A site made of an exposed strand and neighbouring helices poses a mixed chemical problem: a binder must satisfy backbone hydrogen-bonding groups, cover hydrophobic side chains and accommodate acidic ones. The target here was a NIF system FeS cluster assembly NifU C-terminal domain-containing protein from the Terrabacteria group. All structures and binding effects were computed, not measured.

Target sequence: MLLGMFEEPRIHRVEVSFVGTPPARRVERASGVSEVVIEGSTLRCLVCGSFQPFIEALGGHEVVDLTSVPVLSPARRTSPPVPRSGGDDDT

Starting minibinder, 83 residues: SLYVEFLRLSNPNISAFAVLAGGPPFLLFWDVRKGRIVNLIDLDGPPSRRVLDHAARKFGLSDRELREVIREAREFIRRVRAQ

Computed backbone of the complex, before any changes:
């Protein structure tokens, strides 16, 4: 399913800017979301797994920009070890 | 259920998808090379000019193309909801 393809690293750091007030409570309650911080009209958080609950929490709130980058969770390490050509760092 | 339609953009590095799932419909922008979400436009109501101007600038799209993609996305959502 298309959104499942978008979940490939398990944790993303996400930043969303809004036209108005960010929906902090709905985002905090969304499955997979943690470390929610609000700075003005900007919301930052971590999204673990599917983005769908997070995006649904944004309903009714107009988004200007959304960016995401993959990161490691404090509670978890990079799941697949990737050796020299197929494992973890070896260069 | 999840309904998705791919909408081709003039920017070859960005794919657009109209998405209807368990919540409000949206237009999702996907960076083809990095494989991640790079923007989102809510389709539950008309987007504000600020939102449209930002997306057009970010992805190098004309206002006309962006409005056309949004119109196509809304048509898709309407058809799916009529089923």
């Amino acid at each position: 399913m298309l959104l499942g393809m978008f979940e490939e690293p398990r944790i993303h750091r996400v930043e969303v800017s809004f036209v108005g007030t960010p929906p902090a409570r709905r985002v905090e309650r969304a499955s997979g979301v943690s470390e929610v911080v609000i700075e003005g009209s900007t919301l930052r958080c971590l999204v673990c797994g599917s983005f769908q609950p997070f995006i649904e929490a944004l309903g009714g709130h107009e988004v200007v920009d959304l960016t995401s980058v993959p990161v490691l969770s404090p509670a978890r390490r990079t799941s697949p070890p990737v050796p020299r050509s197929g494992g973890d760092d070896d260069t | 259920s999840l309904y998705v339609e791919f909408l081709r953009l003039s920017n070859p590095n960005i794919s657009a998808f109209a998405v209807l799932a368990g919540g409000p419909p949206f237009l999702l922008f996907w960076d083809v090379r990095k494989g991640r979400i790079v923007n989102l436009i809510d389709l539950d109501g008309p987007p504000s000019r600020r939102v449209l101007d930002h997306a057009a600038r970010k992805f190098g799209l004309s206002d006309r193309e962006l409005r056309e993609v949004i119109r196509e996305a809304r048509e898709f959502i309407r058809r799916v909801r009529a089923q």

In the starting model, the binder's fourth strand ran along target L66 to S68 and reached the helical residues F51 and I55, while its first helix lay against target E62, V64 and D65. Each candidate was made from and compared with the reference, the best design up to that point.

## Candidate 1

Binding was assessed for W to Y at position 30 with I to R at position 37, and was predicted to be far weaker than for the reference. The complex could not be modelled reliably. Binder W30, in the third strand, had made no stable contact, whereas I37 had rested on target F51 and L66 and hydrogen-bonded through its backbone to S68. A charge probably suited that hydrophobic patch poorly, although this pair alone could not separate the mutations.

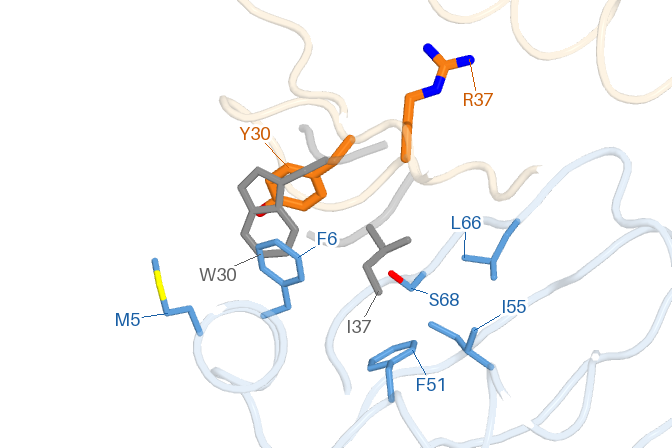
I to R at position 37 and W to Y at position 30, overlaid on the earlier pose near target F51, L66 and S68, with old side chains gray, new ones orange and target residues blue. Only one of the repeated predictions is pictured each time, with dashes for its possible hydrogen bonds; the discussion ignores those that don't recur across predictions.

## Candidate 2

For H to R at position 54, the predicted change in binding was a large decrease. Binder H54, in the first helix, had contacted target V64 and D65 and hydrogen-bonded to D65. Arginine could in principle pair with that aspartate, but no dependable binding position emerged, suggesting that the compact ring's shape mattered more than added charge.

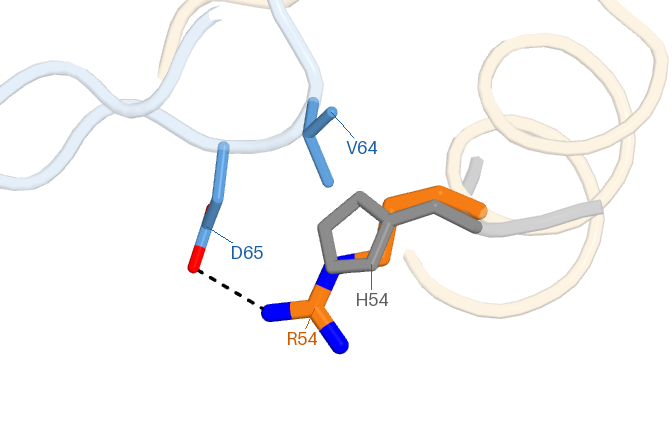
H to R at position 54, with target V64 and D65.

## Candidate 3

As a result of F to I at position 17 and N to W at position 39, predicted affinity fell sharply. The binder's placement became uncertain. Its F17, in the second strand, had no persistent contact, but N39, in the fourth, had hydrogen-bonded to the backbone of target L66. Replacing that small amide with a bulky ring was the likelier cause, though it was not isolated.

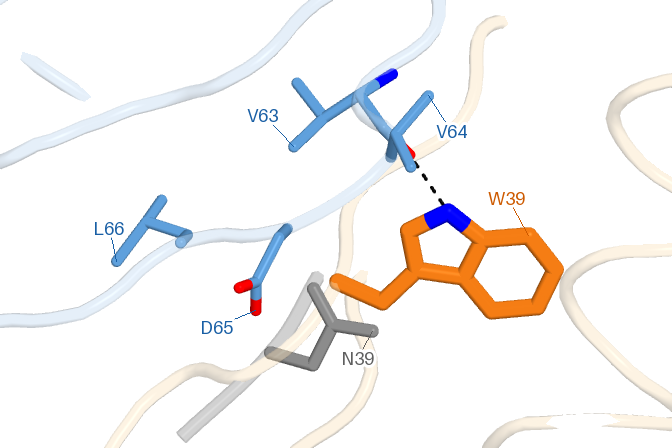
N to W at position 39, with target V63 to L66.

## Candidate 4

The binder with R to M at position 50 was a far weaker predicted hit than the reference. Binder R50, in the first helix, had lain against target V64. Methionine might seem a natural partner for valine, yet the model found no convincing complex. The contact did not explain this loss; a polar tip may have been needed.

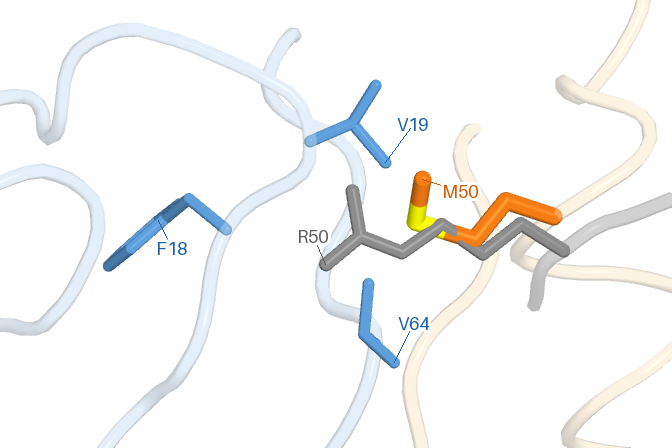
R to M at position 50, with target F18, V19 and V64.

## Candidate 5

Relative to the reference, L to F at position 40 with R to Q at position 50 was expected to bind worse. On the fourth strand, binder F40 kept the leucine's contacts with target I55 and L66 and added L58 and V63. Binder Q50 still met target V64, and binder K58 gained a hydrogen bond to the target L66 backbone. Crowding by the ring or loss of the positive charge could have outweighed these additions.

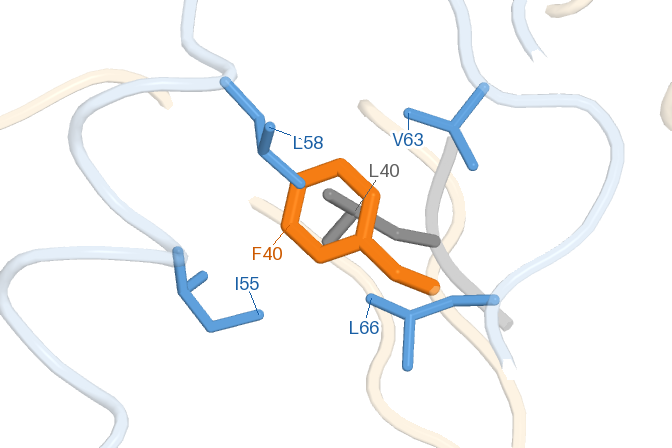
L to F at position 40, with target I55, L58, V63 and L66.

## Candidate 6

Assessed alone, W to Y at position 30 was predicted to bind more strongly, and became the reference. Neither ring touched the target consistently. Elsewhere, binder N39 gained contact with target D65, binder L40 with target V63, and binder K58 hydrogen-bonded to the target L66 backbone. The smaller ring may have let the sheet settle differently. This result also implicated R37 in the loss seen with candidate 1.

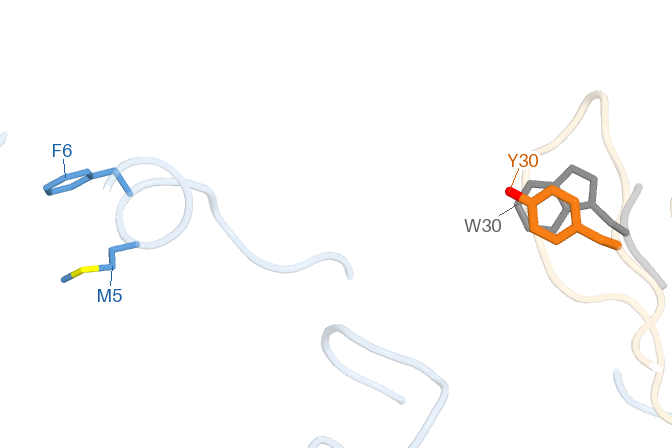
W to Y at position 30, with target M5 and F6.

## Candidate 7

For R to M at position 36 with V to I at position 38, the computed change in binding was a steep decrease. No trustworthy arrangement was found. Within the fourth strand, binder R36 had hydrogen-bonded to the target S68 backbone and lain over V69 and P70, while binder V38 only grazed target D65 and L66. Methionine's side chain could not donate that bond, a plausible cause, although the added bulk at position 38 might have contributed.

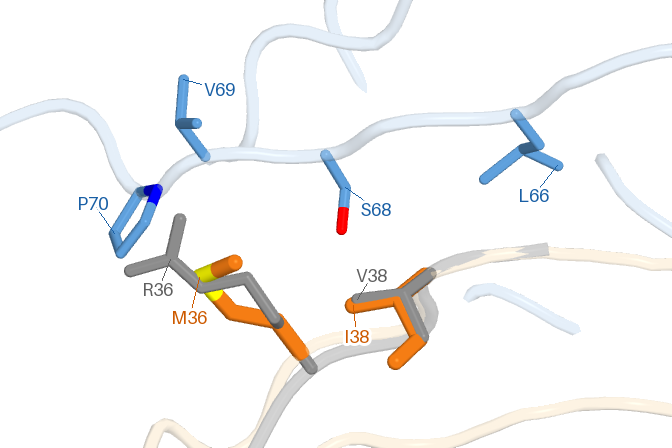
R to M at position 36 and V to I at position 38, with target L66, S68, V69 and P70.

## Candidate 8

Following R to Q at position 36 and P to S at position 47, predicted affinity dropped greatly. Binder Q36 retained target P70 but lost V69 and the hydrogen bond to S68. Loop position 47 only brushed target E62 with either residue. New contacts elsewhere, including a hydrogen bond from binder D42 to the target G60 backbone, did not compensate. Glutamine may have been too short, or the serine may have loosened the loop.

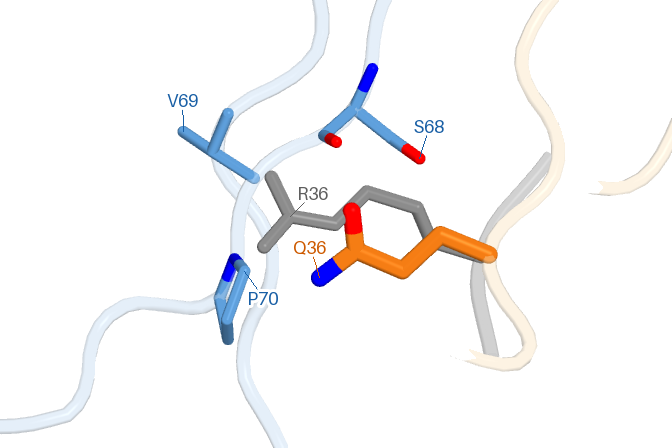
R to Q at position 36, with target S68, V69 and P70.

## Candidate 9

The binder carrying S to R at position 48 was a much weaker hit in the prediction. Binder S48, in the loop before the first helix, had hydrogen-bonded to target E62 through both backbone and side chain. With arginine, the complex was poorly defined despite the complementary charge, suggesting that this spot required a short polar group.

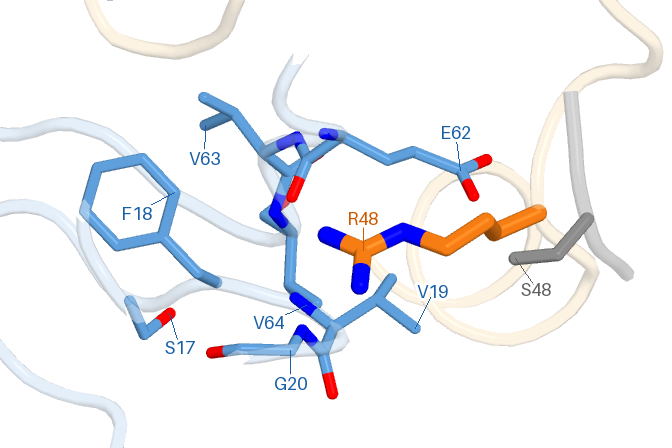
S to R at position 48, overlaid on the earlier pose near target V19, E62 and V64.

## Candidate 10

Compared with the reference, S to R at position 15 with D to S at position 44 was expected to bind better, and both mutations were carried forward. Position 15, in the second strand, remained without stable contact, while the new loop serine just reached target G60. Binder D42 gained a hydrogen bond to the target G60 backbone and contacts with G60 and H61; binder I37 lost target L66, and binder N39 lost target D65. A more positive binder may have suited the acidic site, but neither mutation could be credited alone.

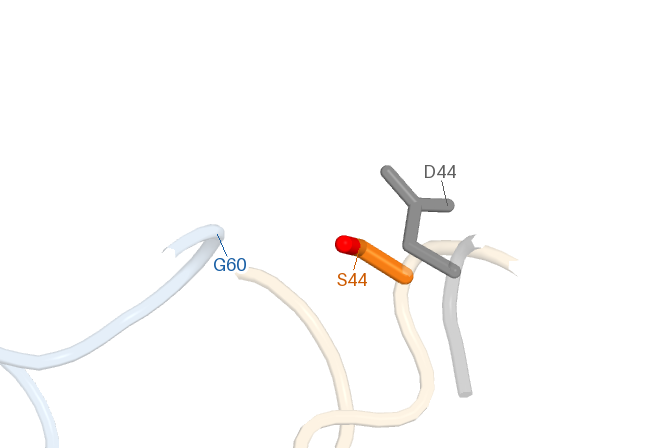
D to S at position 44, with target G60.

## Candidate 11

The variant with V to L at position 4 and N to Q at position 39 was predicted to bind about as strongly as the reference, which was retained. In the first strand, binder L4 turned a marginal contact with target M5 into a firm one. Binder Q39 hydrogen-bonded to the target backbone at V64 as well as L66. However, binder R36 lost target V69 and P70, and binder I37 exchanged target F51 for F6, so gains and losses may have cancelled.

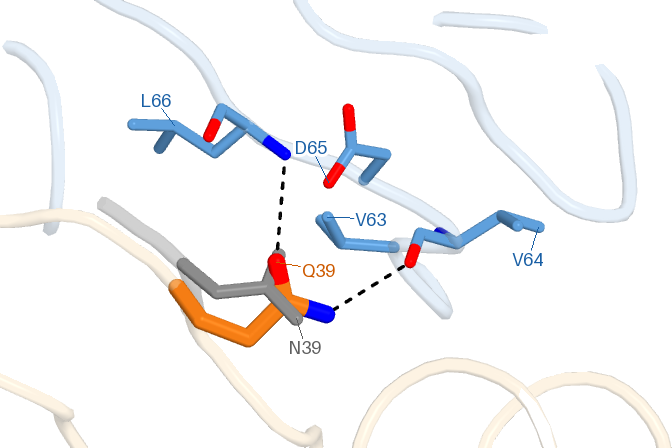
N to Q at position 39, with target V63 to L66.

## Candidate 12

For L to M at position 28 with S to Y at position 48, predicted binding showed a large decrease. The model could not place the binder with certainty. Its L28, in the third strand, had covered target M5 and F6, and its S48 had bonded to target E62. A bulky residue at position 48 was again suspect, although the methionine's effect was not separated.

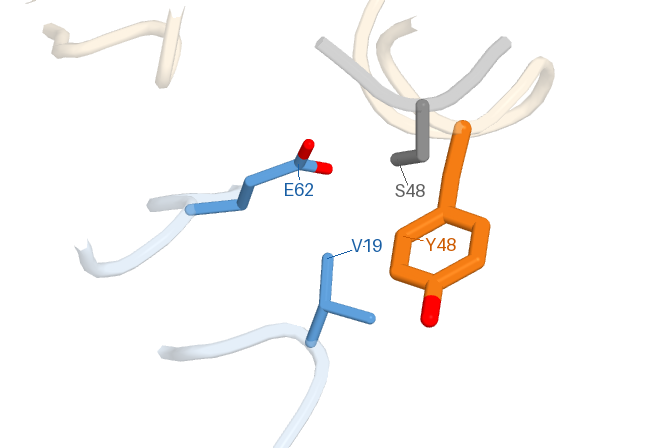
S to Y at position 48, with target V19 and E62.

## Candidate 13

As a result of Y to D at position 30, computed affinity decreased. In the current reference, binder Y30 rested against target M5, a contact that aspartate lost. Binder R36 also lost target P70, and binder D42 its close fit with target G60 and H61, although binder I37 regained target L66. Tyrosine apparently suited this position better than either a short acid or the larger tryptophan.

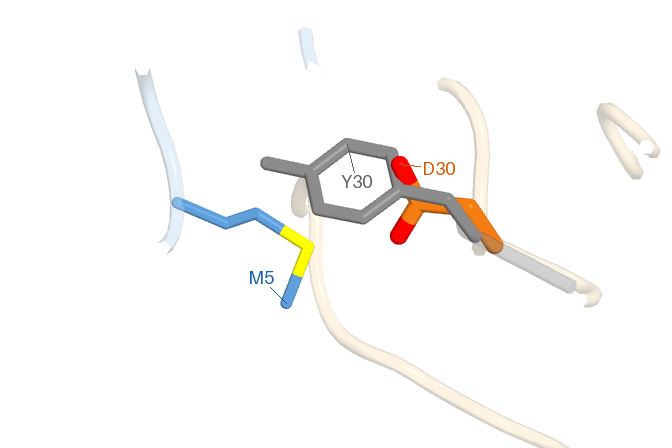
Y to D at position 30, with target M5.

## Candidate 14

The binder with N to A at position 39 was a far weaker predicted hit. Alanine removed the amide that had bonded to the target L66 backbone, and no reliable complex remained. Together with the tryptophan and glutamine variants, this suggested that the position needed an amide, with some latitude in length.

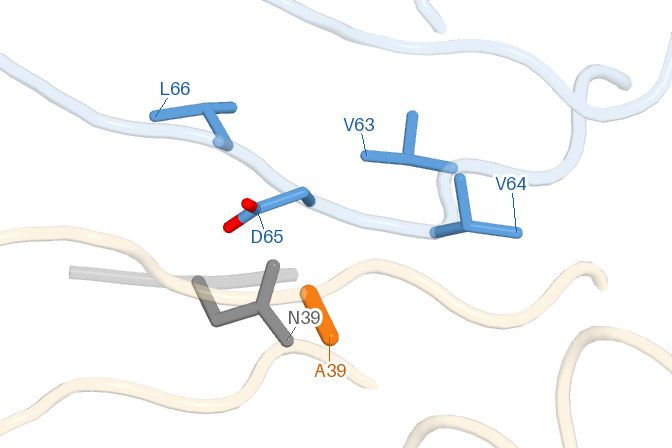
N to A at position 39, with target V63 to L66.

## Candidate 15

Relative to the reference, I to H at position 37 was expected to bind worse. Binder H37 kept contact with target F51 and backbone hydrogen bonding to S68, now including a backbone-to-backbone bond. Binder R36 lost target P70, however, and binder D42 lost target H61. As with arginine, a polar side chain seemed ill suited to this hydrophobic patch, though histidine was less damaging.

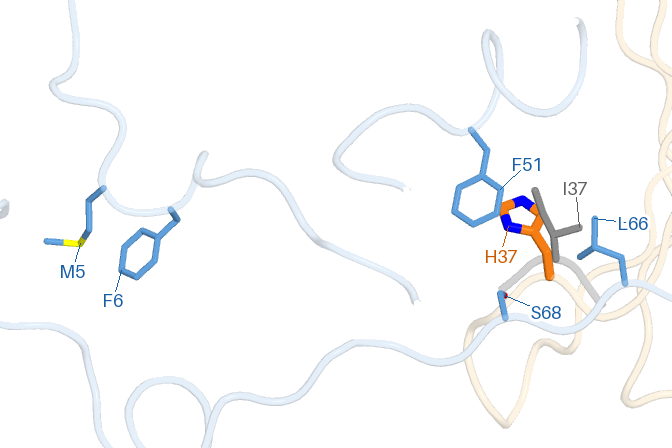
I to H at position 37, with target F51, L66 and S68.

## Candidate 16

When R to Y at position 36 was assessed, the variant was predicted to bind far less strongly. Binder Y36 contacted target H12, S68, V69 and P70, but lacked the hydrogen bond to the S68 backbone. Since the methionine and glutamine variants also fared badly, arginine's long, charged donor appeared more valuable than broad coverage.

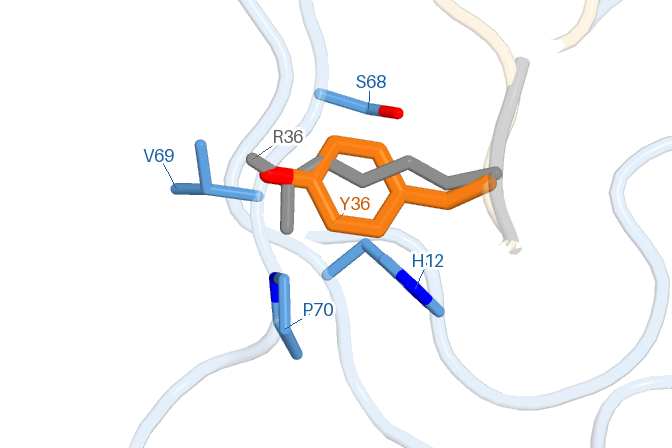
R to Y at position 36, with target H12, S68, V69 and P70.

## Candidate 17

For P to N at position 24, the predicted change in binding was an increase, making this the reference. In the third strand, binder N24 kept the proline's contact with target G59 and added a hydrogen bond to the E56 backbone, which proline could not donate. Binder S1 also gained a backbone hydrogen bond to target Q52, and binder L2 met target F6 and Q52. The amide probably helped seat the sheet against the target's helix.

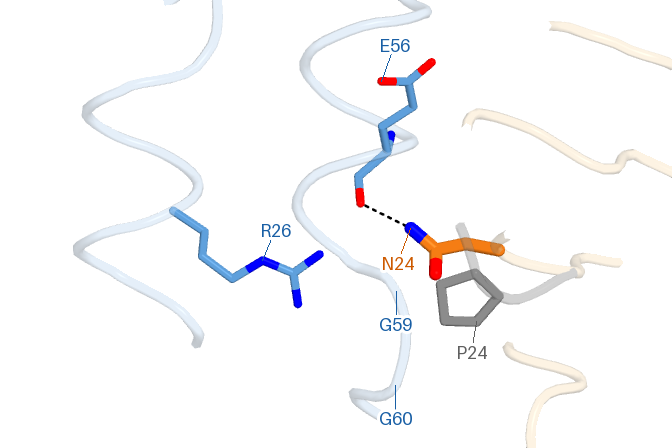
P to N at position 24, with target R26, E56, G59 and G60.

## Candidate 18

With R to K at position 50, predicted affinity held, and the reference was unchanged. Binder K50 still lay against target V64, and binder N39 added a hydrogen bond to that residue's backbone. Alongside the methionine and glutamine variants, this suggested a preference for a long, positively charged side chain, although no salt bridge was seen.

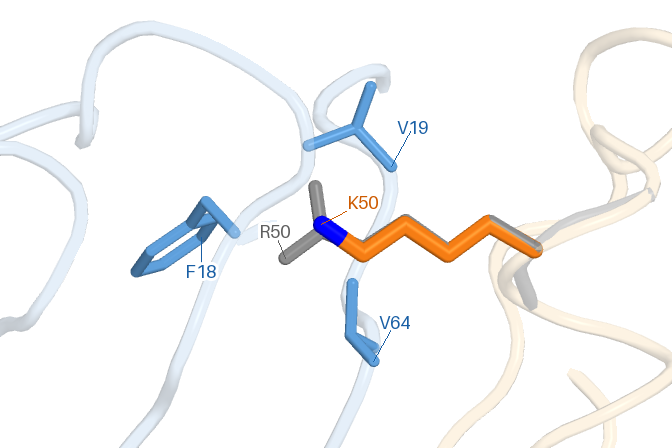
R to K at position 50, with target F18, V19 and V64.

## Candidate 19

The binder with S to A at position 1 was a comparable predicted hit and was not carried forward. The terminal serine's backbone hydrogen bond to target Q52 gave way to a glancing contact, suggesting that this bond contributed little.

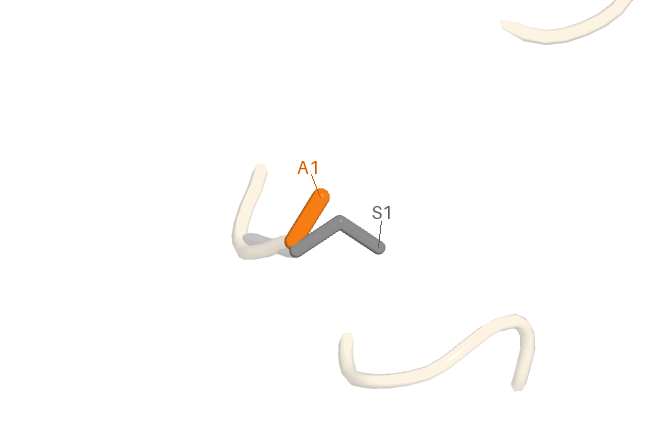
S to A at position 1, with no target residue close enough to be drawn.

## Final design and target preferences

The best design was candidate 17, which combined W to Y at position 30, S to R at position 15, D to S at position 44 and P to N at position 24. It was predicted to bind far better than the starting design, with a confidently modelled interface.

Final sequence: SLYVEFLRLSNPNIRAFAVLAGGNPFLLFYDVRKGRIVNLIDLSGPPSRRVLDHAARKFGLSDRELREVIREAREFIRRVRAQ

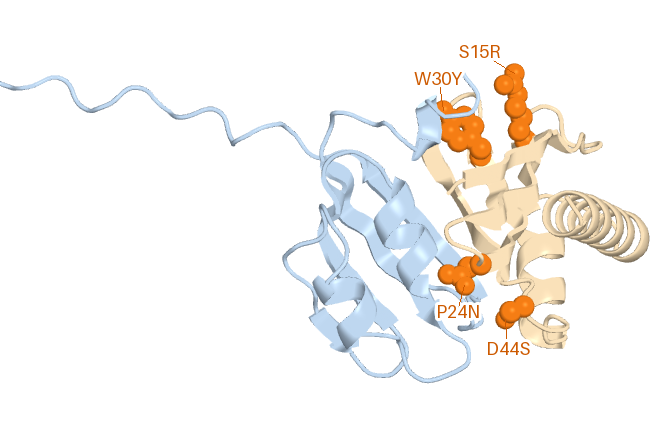
The final complex, with the target pale blue, the binder pale orange and side chains differing from the start as orange spheres.

Along the target's strand and the loop preceding it, the predictions favored specific polar partners: binder R36 for the S68 backbone, an amide at position 39 for the L66 backbone, H54 for D65 and a small serine at position 48 for E62. Arginine or lysine suited position 50, beside target V64. Binder K58 formed a salt bridge with target D65, but was never varied.

On the hydrophobic face, they favored binder I37 against target F51 and L66, and tyrosine at position 30 beside target M5. Binder F26 and L40 covered target I55 and L58, and binder L28 covered target M5 and F6, though none was tested alone. At the margins, the predictions favored asparagine at position 24 for the target E56 backbone, and R15 with S44 as a pair.

They disfavored polar residues at position 37, an acid at position 30, bulk at position 48, neutral residues at position 50 and loss of the hydrogen-bonding groups at positions 36 and 39. Neither additional contacts nor an arginine placed near a target acid ensured stronger predicted binding.